# A nanobody against RNA polymerase subunit Rpo11

An arginine on a helix marks the edge of this site, beside strands that carry aromatic and charged side chains. The target is the DNA-directed RNA polymerase subunit Rpo11 from a Thermoprotei archaeon, possibly one domain of it, and the binder is a nanobody (VHH). All structures and binding effects here are model predictions, not experimental findings.

Target sequence: MKIRILERNERSMKFEVIGEGHTFCNLLRDFLIRNPDVEFAAYRIDHPLVSNPIFYLRTKESKPEDALKKAAEEIIKALEVFKSNFMKILKQSE

Starting binder: QVQLQESGGGLVQAGGSLRLSCAASGSIGTIDFMGWYRQAPGKQREFVAISDDGGAQYAGSVKGRFTISRDNAKNTVYLQMNSLEPEDTAVYYCNVITTSAEYWGQGTQVTVSA

Predicted structure:
């Protein structure tokens, strides 16, 4: 996965998510919109087989990149919780 | 240039319904997103809804009552507003984000009486 910034303003950012599709974009969007400072987060994929997703993020007060970093950190936390709980189950079944 | 024309506003009693529409015309190019904002008297503009390829997003205050839809062949976005409340009274603005720019409509008044 690569990210390419297409436009960047004080309260908005447009970027490509190269090598991903609906699965990652829905996940990222869902975590972004949990932040009350995120006004909206939206994406489109013109041609899923040949086009990269275009993502647009608008914030109310903070910088868009800070909202994006926070969403990424929350995704990591969610995955760490999954990993920890799964490892617990494996130890219990020994 | 791009022109946005909202329609469908008006006066309605609480509990009623309205359907807004916004048609984009002119040298549009590729439209990335279409959505709706509103501004009540003495308040800041607030997000209402946006349509994207992952579905739709709504402000918490309208979720479950409002439905956004889009007709890409007509470059038109709709907002179905059900179970309207006096707090929904505002000027509703169409918002279009293209590959190159962001556009706003002139607004349509929605008034919900008790």
């Amino acid at each position: 996965m690569k990210i390419r910034i297409l436009e960047r303003n004080e309260r908005s950012m447009k970027f490509e998510v190269i090598g991903e599709g609906h699965t990652f974009c829905n996940l990222l969007r869902d975590f972004l919109i949990r932040n009350p400072d995120v006004e909206f987060a939206a994406y489109r994929i013109d041609h899923p087989l040949v086009s990269n997703p275009i993502f647009y993020l608008r914030t109310k007060e903070s910088k868009p990149e800070d909202a994006l970093k926070k969403a990424a950190e929350e995704i990591i936390k969610a995955l760490e919780v999954f990993k920890s709980n799964f490892m617990k189950i494996l130890k219990q079944s020994e | 240039q791009v022109q946005l024309q909202e329609s469908g506003g008006g006066l309605v009693q609480a509990g009623g319904s309205l359907r807004l529409s916004c048609a984009a015309s002119g040298s549009i190019g590729t439209i990335d997103f279409m959505g709706w904002y509103r501004q009540a008297p003495g308040k800041q503009r607030e997000f209402v809804a946006i349509s994207d390829d992952g579905g739709a997003q709504y402000a918490g205050s309208v979720k479950g009552r409002f439905t956004i839809s889009r007709d890409n062949a007509k470059n038109t976005v709709y907002l179905q507003m059900n179970s309207l409340e006096p707090e929904d009274t505002a000027v509703y603005y169409c918002n279009v984000i293209t590959t190159s720019a962001e556009y706003w409509g002139q607004g349509t008044q929605v008034t919900v009486s008790a």

Numbering runs sequentially along each chain, with no antibody scheme. At the start, the binder's CDR2 meets that arginine, Arg29, and the target's backbone at Ala41, Tyr43 and Ile45. CDR1 lies against the target's Ala42, Tyr43, Arg44 and Tyr56, while CDR3 and the framework reach its Lys14, Glu39, Phe40 and Arg58.

A script chooses the mutations, all in the binder. Each step is compared with the parent sequence, the best design so far.

## 1. Ala56Gly and Gln57Asn

Together, Ala56Gly and Gln57Asn are predicted to make the nanobody bind better. In CDR2, Ala56 has no steady contact, whereas the Gly56 backbone hydrogen-bonds to the target's Arg29. The shorter Asn57 keeps the glutamine's contact with the target's Ile33 but, in this model, loses Arg29 and a hydrogen bond to the Ala41 backbone. Neither mutation can be credited alone, and both are carried forward.

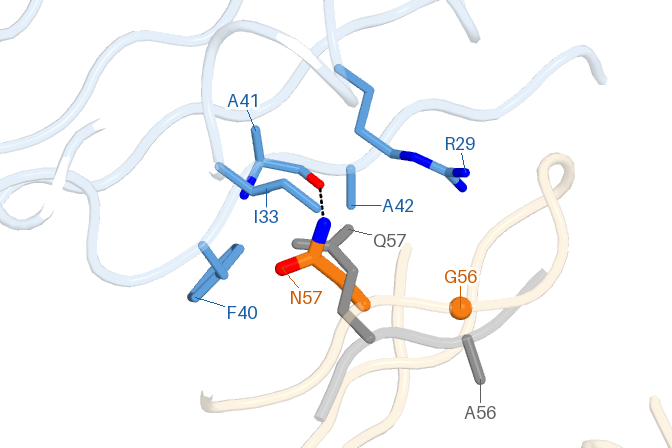
Gln57Asn and Ala56Gly, with old side chains in gray, new ones in orange and the target's Arg29, Ile33, Phe40 and Ala41 in blue. Only one of the repeated predictions is pictured each time, with dashes for its possible hydrogen bonds; only those that persist from model to model count as bonds in the text.

## 2. Asp32Gln

Predicted affinity improves after Asp32Gln. The CDR1 aspartate forms salt bridges with the target's Lys14 and Arg44; the neutral glutamine instead lies along Lys14 and hydrogen-bonds to it. The binder's Arg70 also comes near the like-charged Arg44. These contacts do not readily explain the gain, although exposed salt bridges often contribute little. Gln32 joins the parent sequence.

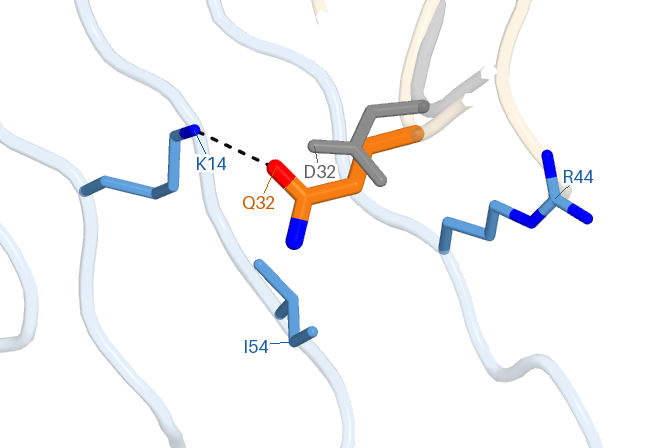
Asp32Gln with the target's Lys14, Arg44 and Ile54.

## 3. Phe33Trp and Ser51Thr

Under Phe33Trp and Ser51Thr, predicted binding is severely impaired, and no reliable complex emerges. Phe33 in CDR1 nestles among the target's Ala42, Tyr43, Arg44 and Tyr56, while Ser51 in CDR2 only grazes Ala42. Tryptophan may fit that space poorly, but the branched threonine could also disturb CDR2. Both are dropped.

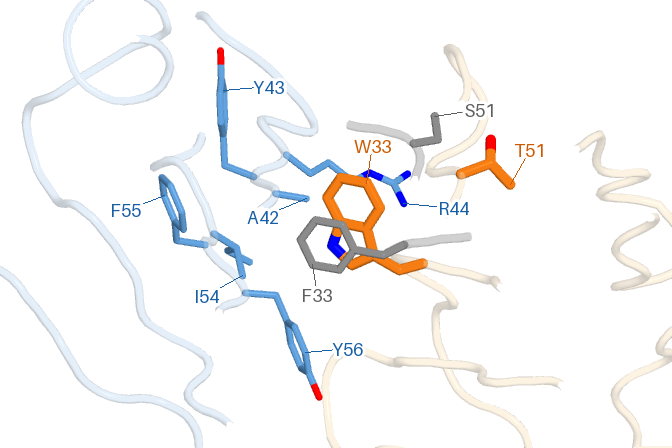
Phe33Trp and Ser51Thr with the target's Ala42, Tyr43, Arg44 and Tyr56.

## 4. Gln32Met, Phe33Tyr, Asp52Ser and Gly55Leu

The mutant with Gln32Met, Phe33Tyr, Asp52Ser and Gly55Leu is expected to bind far less avidly than the parent sequence. Its placement is uncertain, so only the old contacts offer clues. Methionine cannot replace Gln32's hydrogen bond to the target's Lys14, and tyrosine adds a hydroxyl to a well-packed ring. Near the target's Arg29, serine removes Asp52's salt bridge and leucine adds bulk. The cause cannot be isolated, and none is kept.

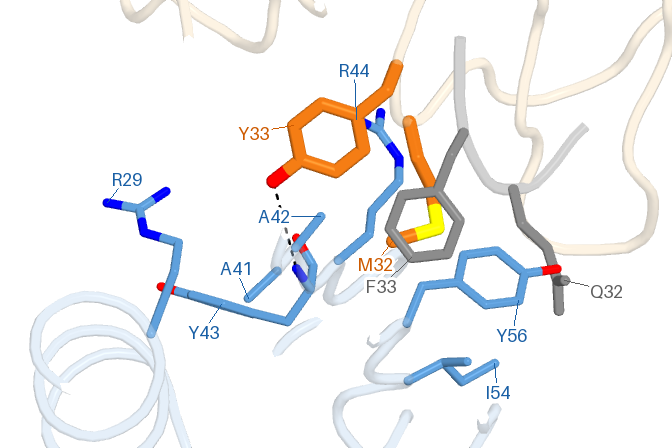
Phe33Tyr and Gln32Met with the target's Ala42, Tyr43, Arg44 and Tyr56.

## 5. Gly54Glu and Gly56Trp

The modelled complex bearing Gly54Glu and Gly56Trp is likely much looser, with no dependable binding geometry. In the parent sequence, both CDR2 glycines skim the target's Arg29, and Gly54 also brushes its Asn26 and Tyr43. Large side chains may crowd this turn or restrict its backbone, even though glutamate complements arginine in charge. The parent sequence stands.

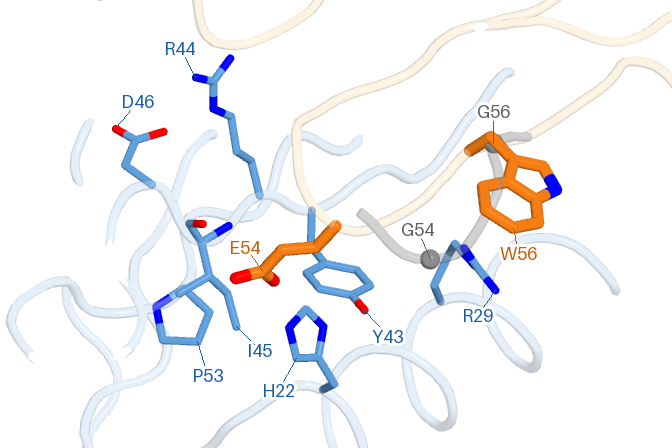
Gly54Glu and Gly56Trp, laid onto the parent's pose, with the target's His22, Arg29 and Tyr43.

## 6. Thr98Gly

If Thr98Gly were made, predicted binding would be about the same. This CDR3 position hydrogen-bonds to the target's Lys14 through its backbone before and after, which probably makes the side chain dispensable. The binder's Thr99 gains a similar bond, to no evident benefit. The mutation is not adopted at this step.

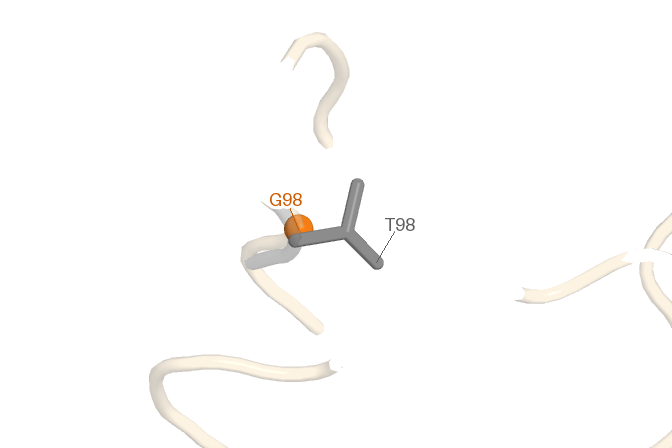
Thr98Gly, with no target residue close enough to be drawn.

## 7. Ile31Pro, Phe33Leu, Gly56Arg and Ile97Thr

Ile31Pro, Phe33Leu, Gly56Arg and Ile97Thr are predicted to make the nanobody bind far worse. The model cannot settle on a complex, and each mutation is a suspect. Proline constrains CDR1 near the target's Arg44, leucine removes the aromatic ring at position 33, and arginine brings positive charge toward the target's Arg29. Threonine shrinks the side chain resting on the target's Tyr56. All are discarded.

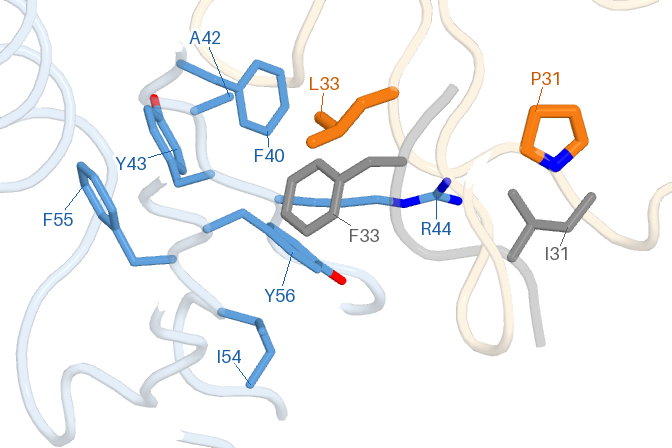
Phe33Leu and Ile31Pro with the target's Ala42, Tyr43, Arg44 and Tyr56.

## 8. Ser51Asn, Asp52Leu, Asp53Glu and Asn57Thr

Predicted affinity falls sharply after Ser51Asn, Asp52Leu, Asp53Glu and Asn57Thr, and the binder's position becomes unclear. In the parent sequence, Asp52 and Asp53 hydrogen-bond to the target's backbone at Tyr43 and Ile45, and Asn57 now does so at Ala41, beside Phe40. Such bonds need precise reach, so changing the length or polarity of these side chains plausibly disrupts CDR2. The set is rejected.

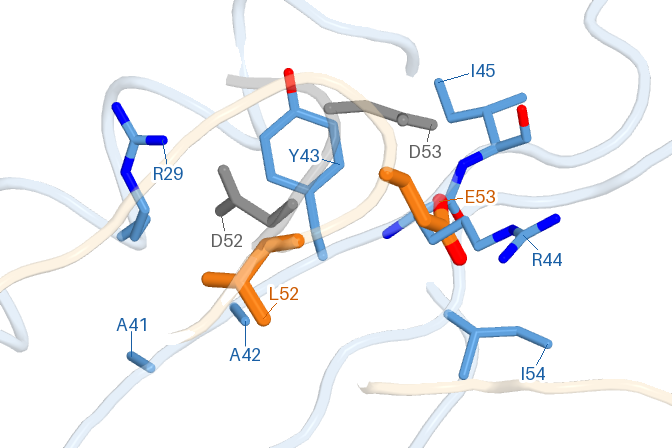
Asp53Glu and Asp52Leu, laid onto the parent's pose, with the target's Arg29, Tyr43, Arg44 and Ile45.

## 9. Gly55Pro

Under Gly55Pro, predicted binding is preserved. The proline ring rests against the target's Arg29, which glycine scarcely reaches, while the binder's Tyr37 loses its packing against the target's Glu39. The turn appears to accept a rigid residue here without net gain, and the parent sequence is unchanged.

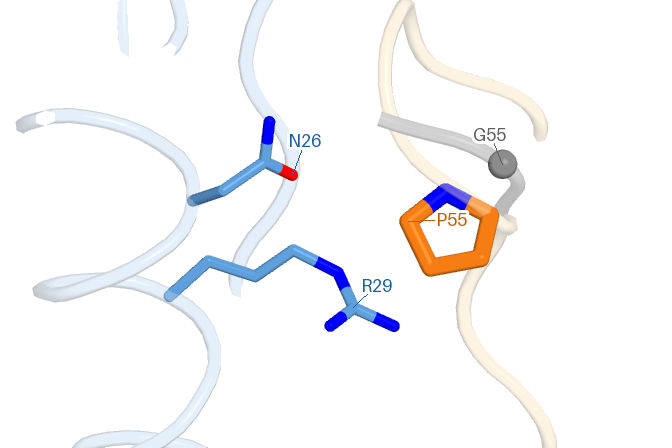
Gly55Pro with the target's Asn26 and Arg29.

## 10. Gly29Ser, Gly55Pro, Thr98Gly and Thr99Ser

The mutant with Gly29Ser, Gly55Pro, Thr98Gly and Thr99Ser is expected to bind more avidly than the parent sequence. Pro55 again meets the target's Arg29, and Gly98 keeps the backbone bond to its Lys14. The binder's position 29 makes no steady contact either way, and Ser99, like threonine, only brushes the target's Glu7 and Lys14. Pro55 and Gly98 are each neutral alone, and the contacts leave the gain unexplained. All four are carried forward.

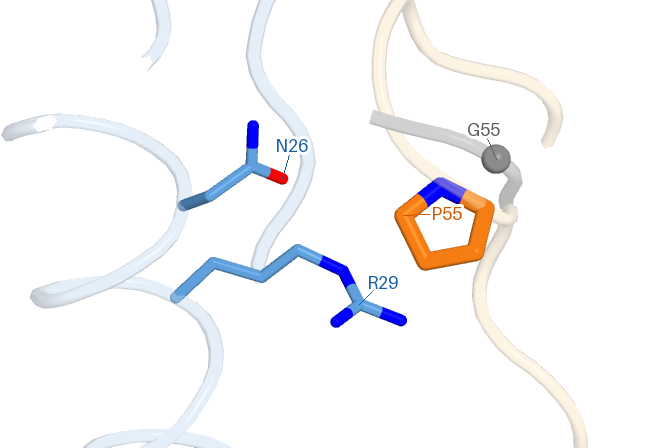
Gly55Pro with the target's Asn26 and Arg29.

## 11. Gln32Trp, Phe33Leu, Asp53Tyr and Gly54Asn

The modelled complex bearing Gln32Trp, Phe33Leu, Asp53Tyr and Gly54Asn is likely much looser. There are new contacts: Trp32 leaves the target's Lys14 to lie against its Arg44, Ile54 and Tyr56, Tyr53 reaches its His22, and Asn54 hydrogen-bonds to its Asn26. However, Leu33 retains only Ala42 from the phenylalanine's broad patch, and the binder's positions 52 and 53 lose their hydrogen bonds to the target's Tyr43. The additions apparently cannot make up for these central losses, and none is kept.

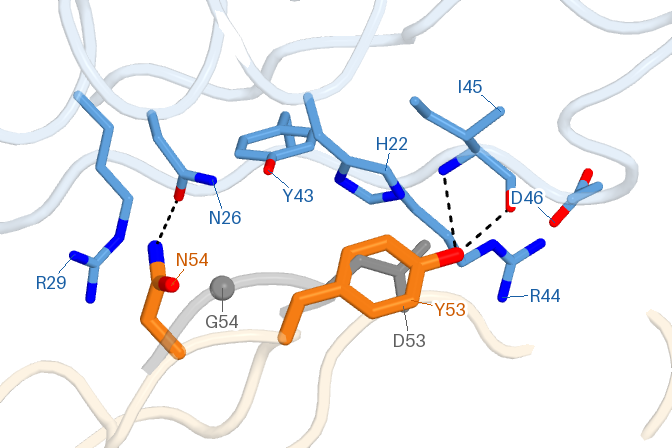
Asp53Tyr and Gly54Asn with the target's His22, Asn26, Arg29 and Tyr43.

## 12. Asn57Leu

If Asn57Leu were made, predicted binding would be badly compromised, with no trustworthy complex. Asn57 lies against the target's Phe40 and hydrogen-bonds to its Ala41 backbone. Leucine is similar in size but has no amide, so this single mutation suggests that the backbone needs a polar partner here. Asn57 stays.

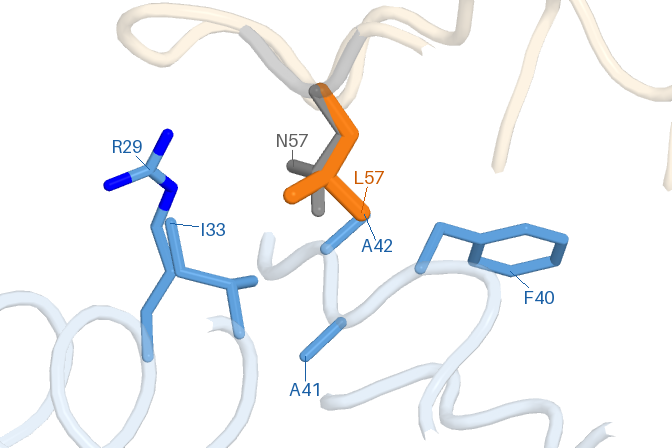
Asn57Leu, laid onto the parent's pose, with the target's Ile33, Phe40 and Ala41.

## 13. Gly56Tyr

Gly56Tyr is predicted to make the nanobody bind worse. The backbone hydrogen bond to the target's Arg29 survives, but the ring finds no contact of its own. The binder's Tyr37 regains the target's Glu39, while Asp52 stops packing against the target's Tyr43, so the bulk may shift CDR2 unfavorably. The mutation is dropped.

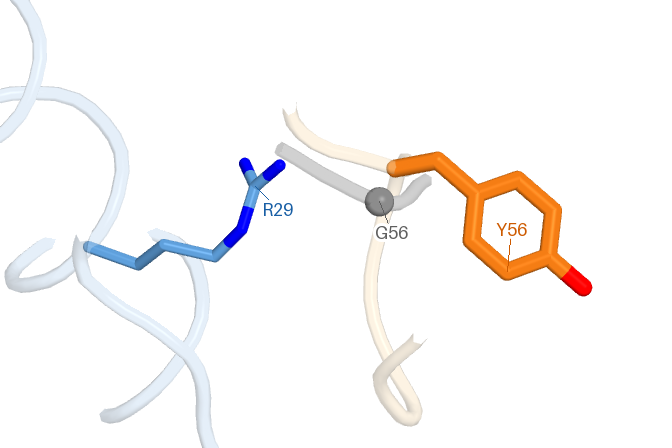
Gly56Tyr with the target's Arg29.

## 14. Asp52Ser and Gly56Asp

Predicted affinity improves after Asp52Ser and Gly56Asp. Ser52 gives up the salt bridge to the target's Arg29 but keeps the contact with Ala42 and the hydrogen bond to the Tyr43 backbone. Asp56 retains the backbone bond to Arg29 and may keep negative charge nearby, although it forms no salt bridge. Elsewhere, the binder's Ile50 gains the target's Tyr56, and Glu102 loses its salt bridge to the target's Arg58. The credit cannot be divided, and both mutations enter the parent sequence.

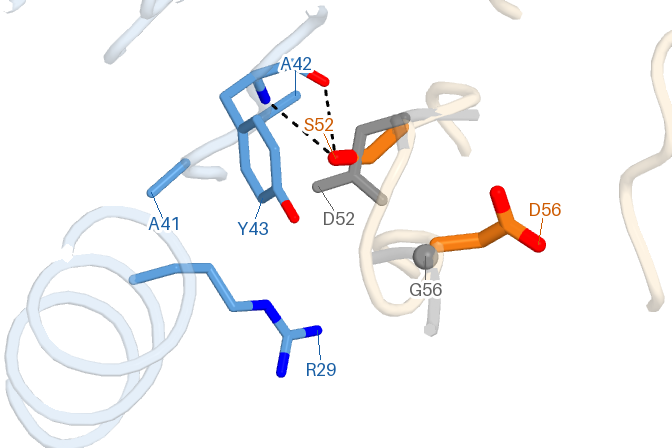
Asp52Ser and Gly56Asp with the target's Arg29, Ala42 and Tyr43.

## 15. Gln32Asp, Ser52Leu, Asp53Glu and Ile97Leu

Under Gln32Asp, Ser52Leu, Asp53Glu and Ile97Leu, predicted binding is greatly impaired, leaving no credible arrangement to inspect. The set reverses step 2 and reshapes the contact with the target's Tyr56. It also repeats Leu52 and Glu53 from step 8, adding to the suspicion that the target's backbone at Tyr43 and Ile45 favors short polar partners. None is retained.

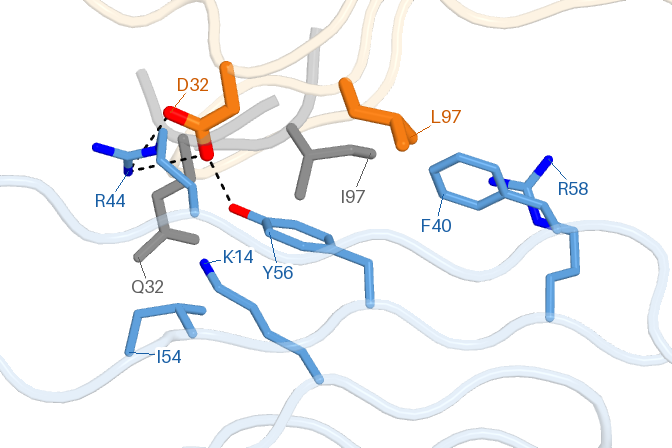
Gln32Asp and Ile97Leu with the target's Lys14, Phe40, Arg44 and Tyr56.

## 16. Ile31Met, Phe33Leu, Ile50Ala and Gly54Ala

The mutant with Ile31Met, Phe33Leu, Ile50Ala and Gly54Ala is expected to bind far less avidly, and the model cannot place it securely. Ile31 and Gly54 make only glancing contacts, but Phe33 and Ile50 jointly cover the target's Ala42 and Tyr56, with Ile50 also on Phe40. Shrinking both probably hollows out the hydrophobic center. The parent sequence stands.

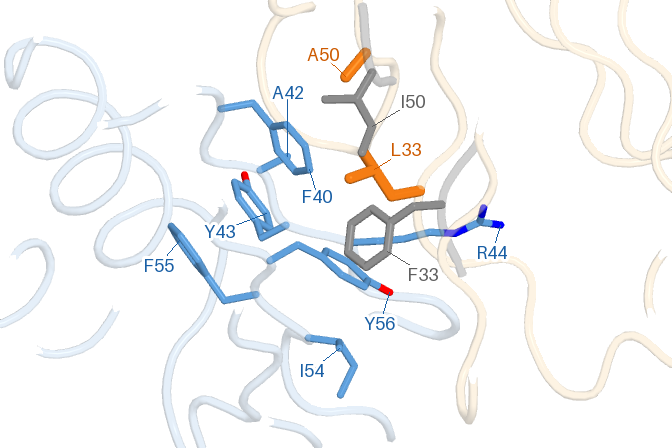
Phe33Leu and Ile50Ala with the target's Phe40, Ala42, Ile54 and Tyr56.

## 17. Pro55Thr and Ile97Asn

The modelled complex bearing Pro55Thr and Ile97Asn is likely no different in strength. Thr55 leans on the target's Arg29 as proline does. Asn97 keeps the isoleucine's contact with the target's Tyr56 and adds hydrogen bonds to it and to Lys14, perhaps only repaying the cost of shedding water. Neither mutation is adopted.

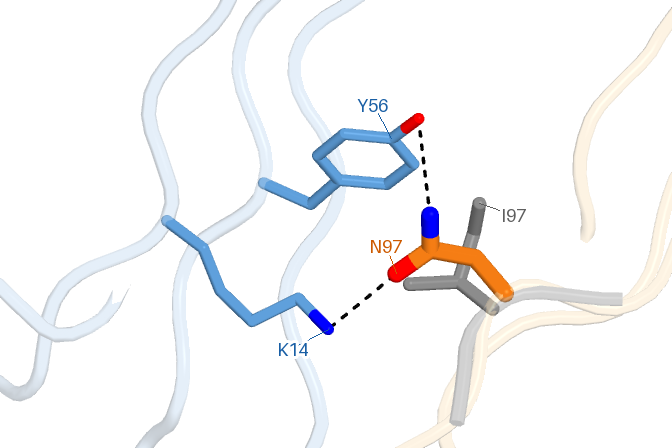
Ile97Asn with the target's Lys14 and Tyr56.

## What the target favors

The best design comes from step 14. It is predicted to bind far better than the starting nanobody, with a confidently modelled interface.

Final binder: QVQLQESGGGLVQAGGSLRLSCAASGSISTIQFMGWYRQAPGKQREFVAISSDGPDNYAGSVKGRFTISRDNAKNTVYLQMNSLEPEDTAVYYCNVIGSSAEYWGQGTQVTVSA

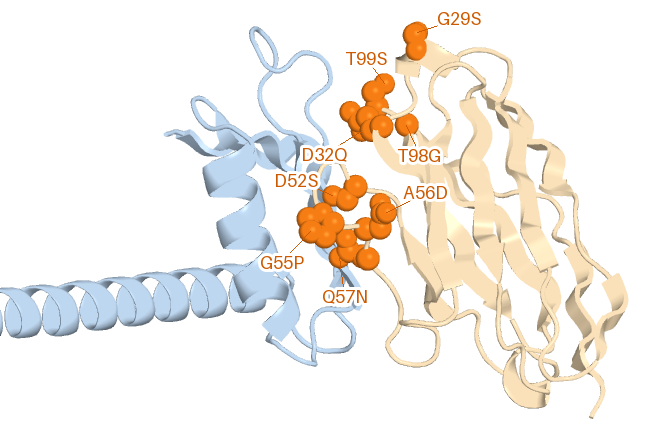
The final complex, with the target in pale blue, the binder in pale orange and side chains that differ from the start as orange spheres.

The predictions favor a hydrophobic center, with the binder's Phe33, Phe47 and Ile50 covering the target's Phe40, Ala42 and Tyr56. Every variant replacing Phe33 fares much worse, though always alongside other mutations.

They also favor short polar side chains in CDR2: Ser52, Asp53 and Asn57 bond to the target's backbone at Tyr43, Ile45 and Ala41. Beside the target's Lys14, the binder's position 32 does better with glutamine than aspartate. The binder's positions 55, 97 and 98 tolerate some variety.

The models argue against leucine at the binder's position 57, large aromatics at its position 56 and, less conclusively, larger side chains at its positions 52 to 54. Extra contacts and salt bridges are poor guides here, and the predictions favor keeping the central packing and the bonds to the target's backbone.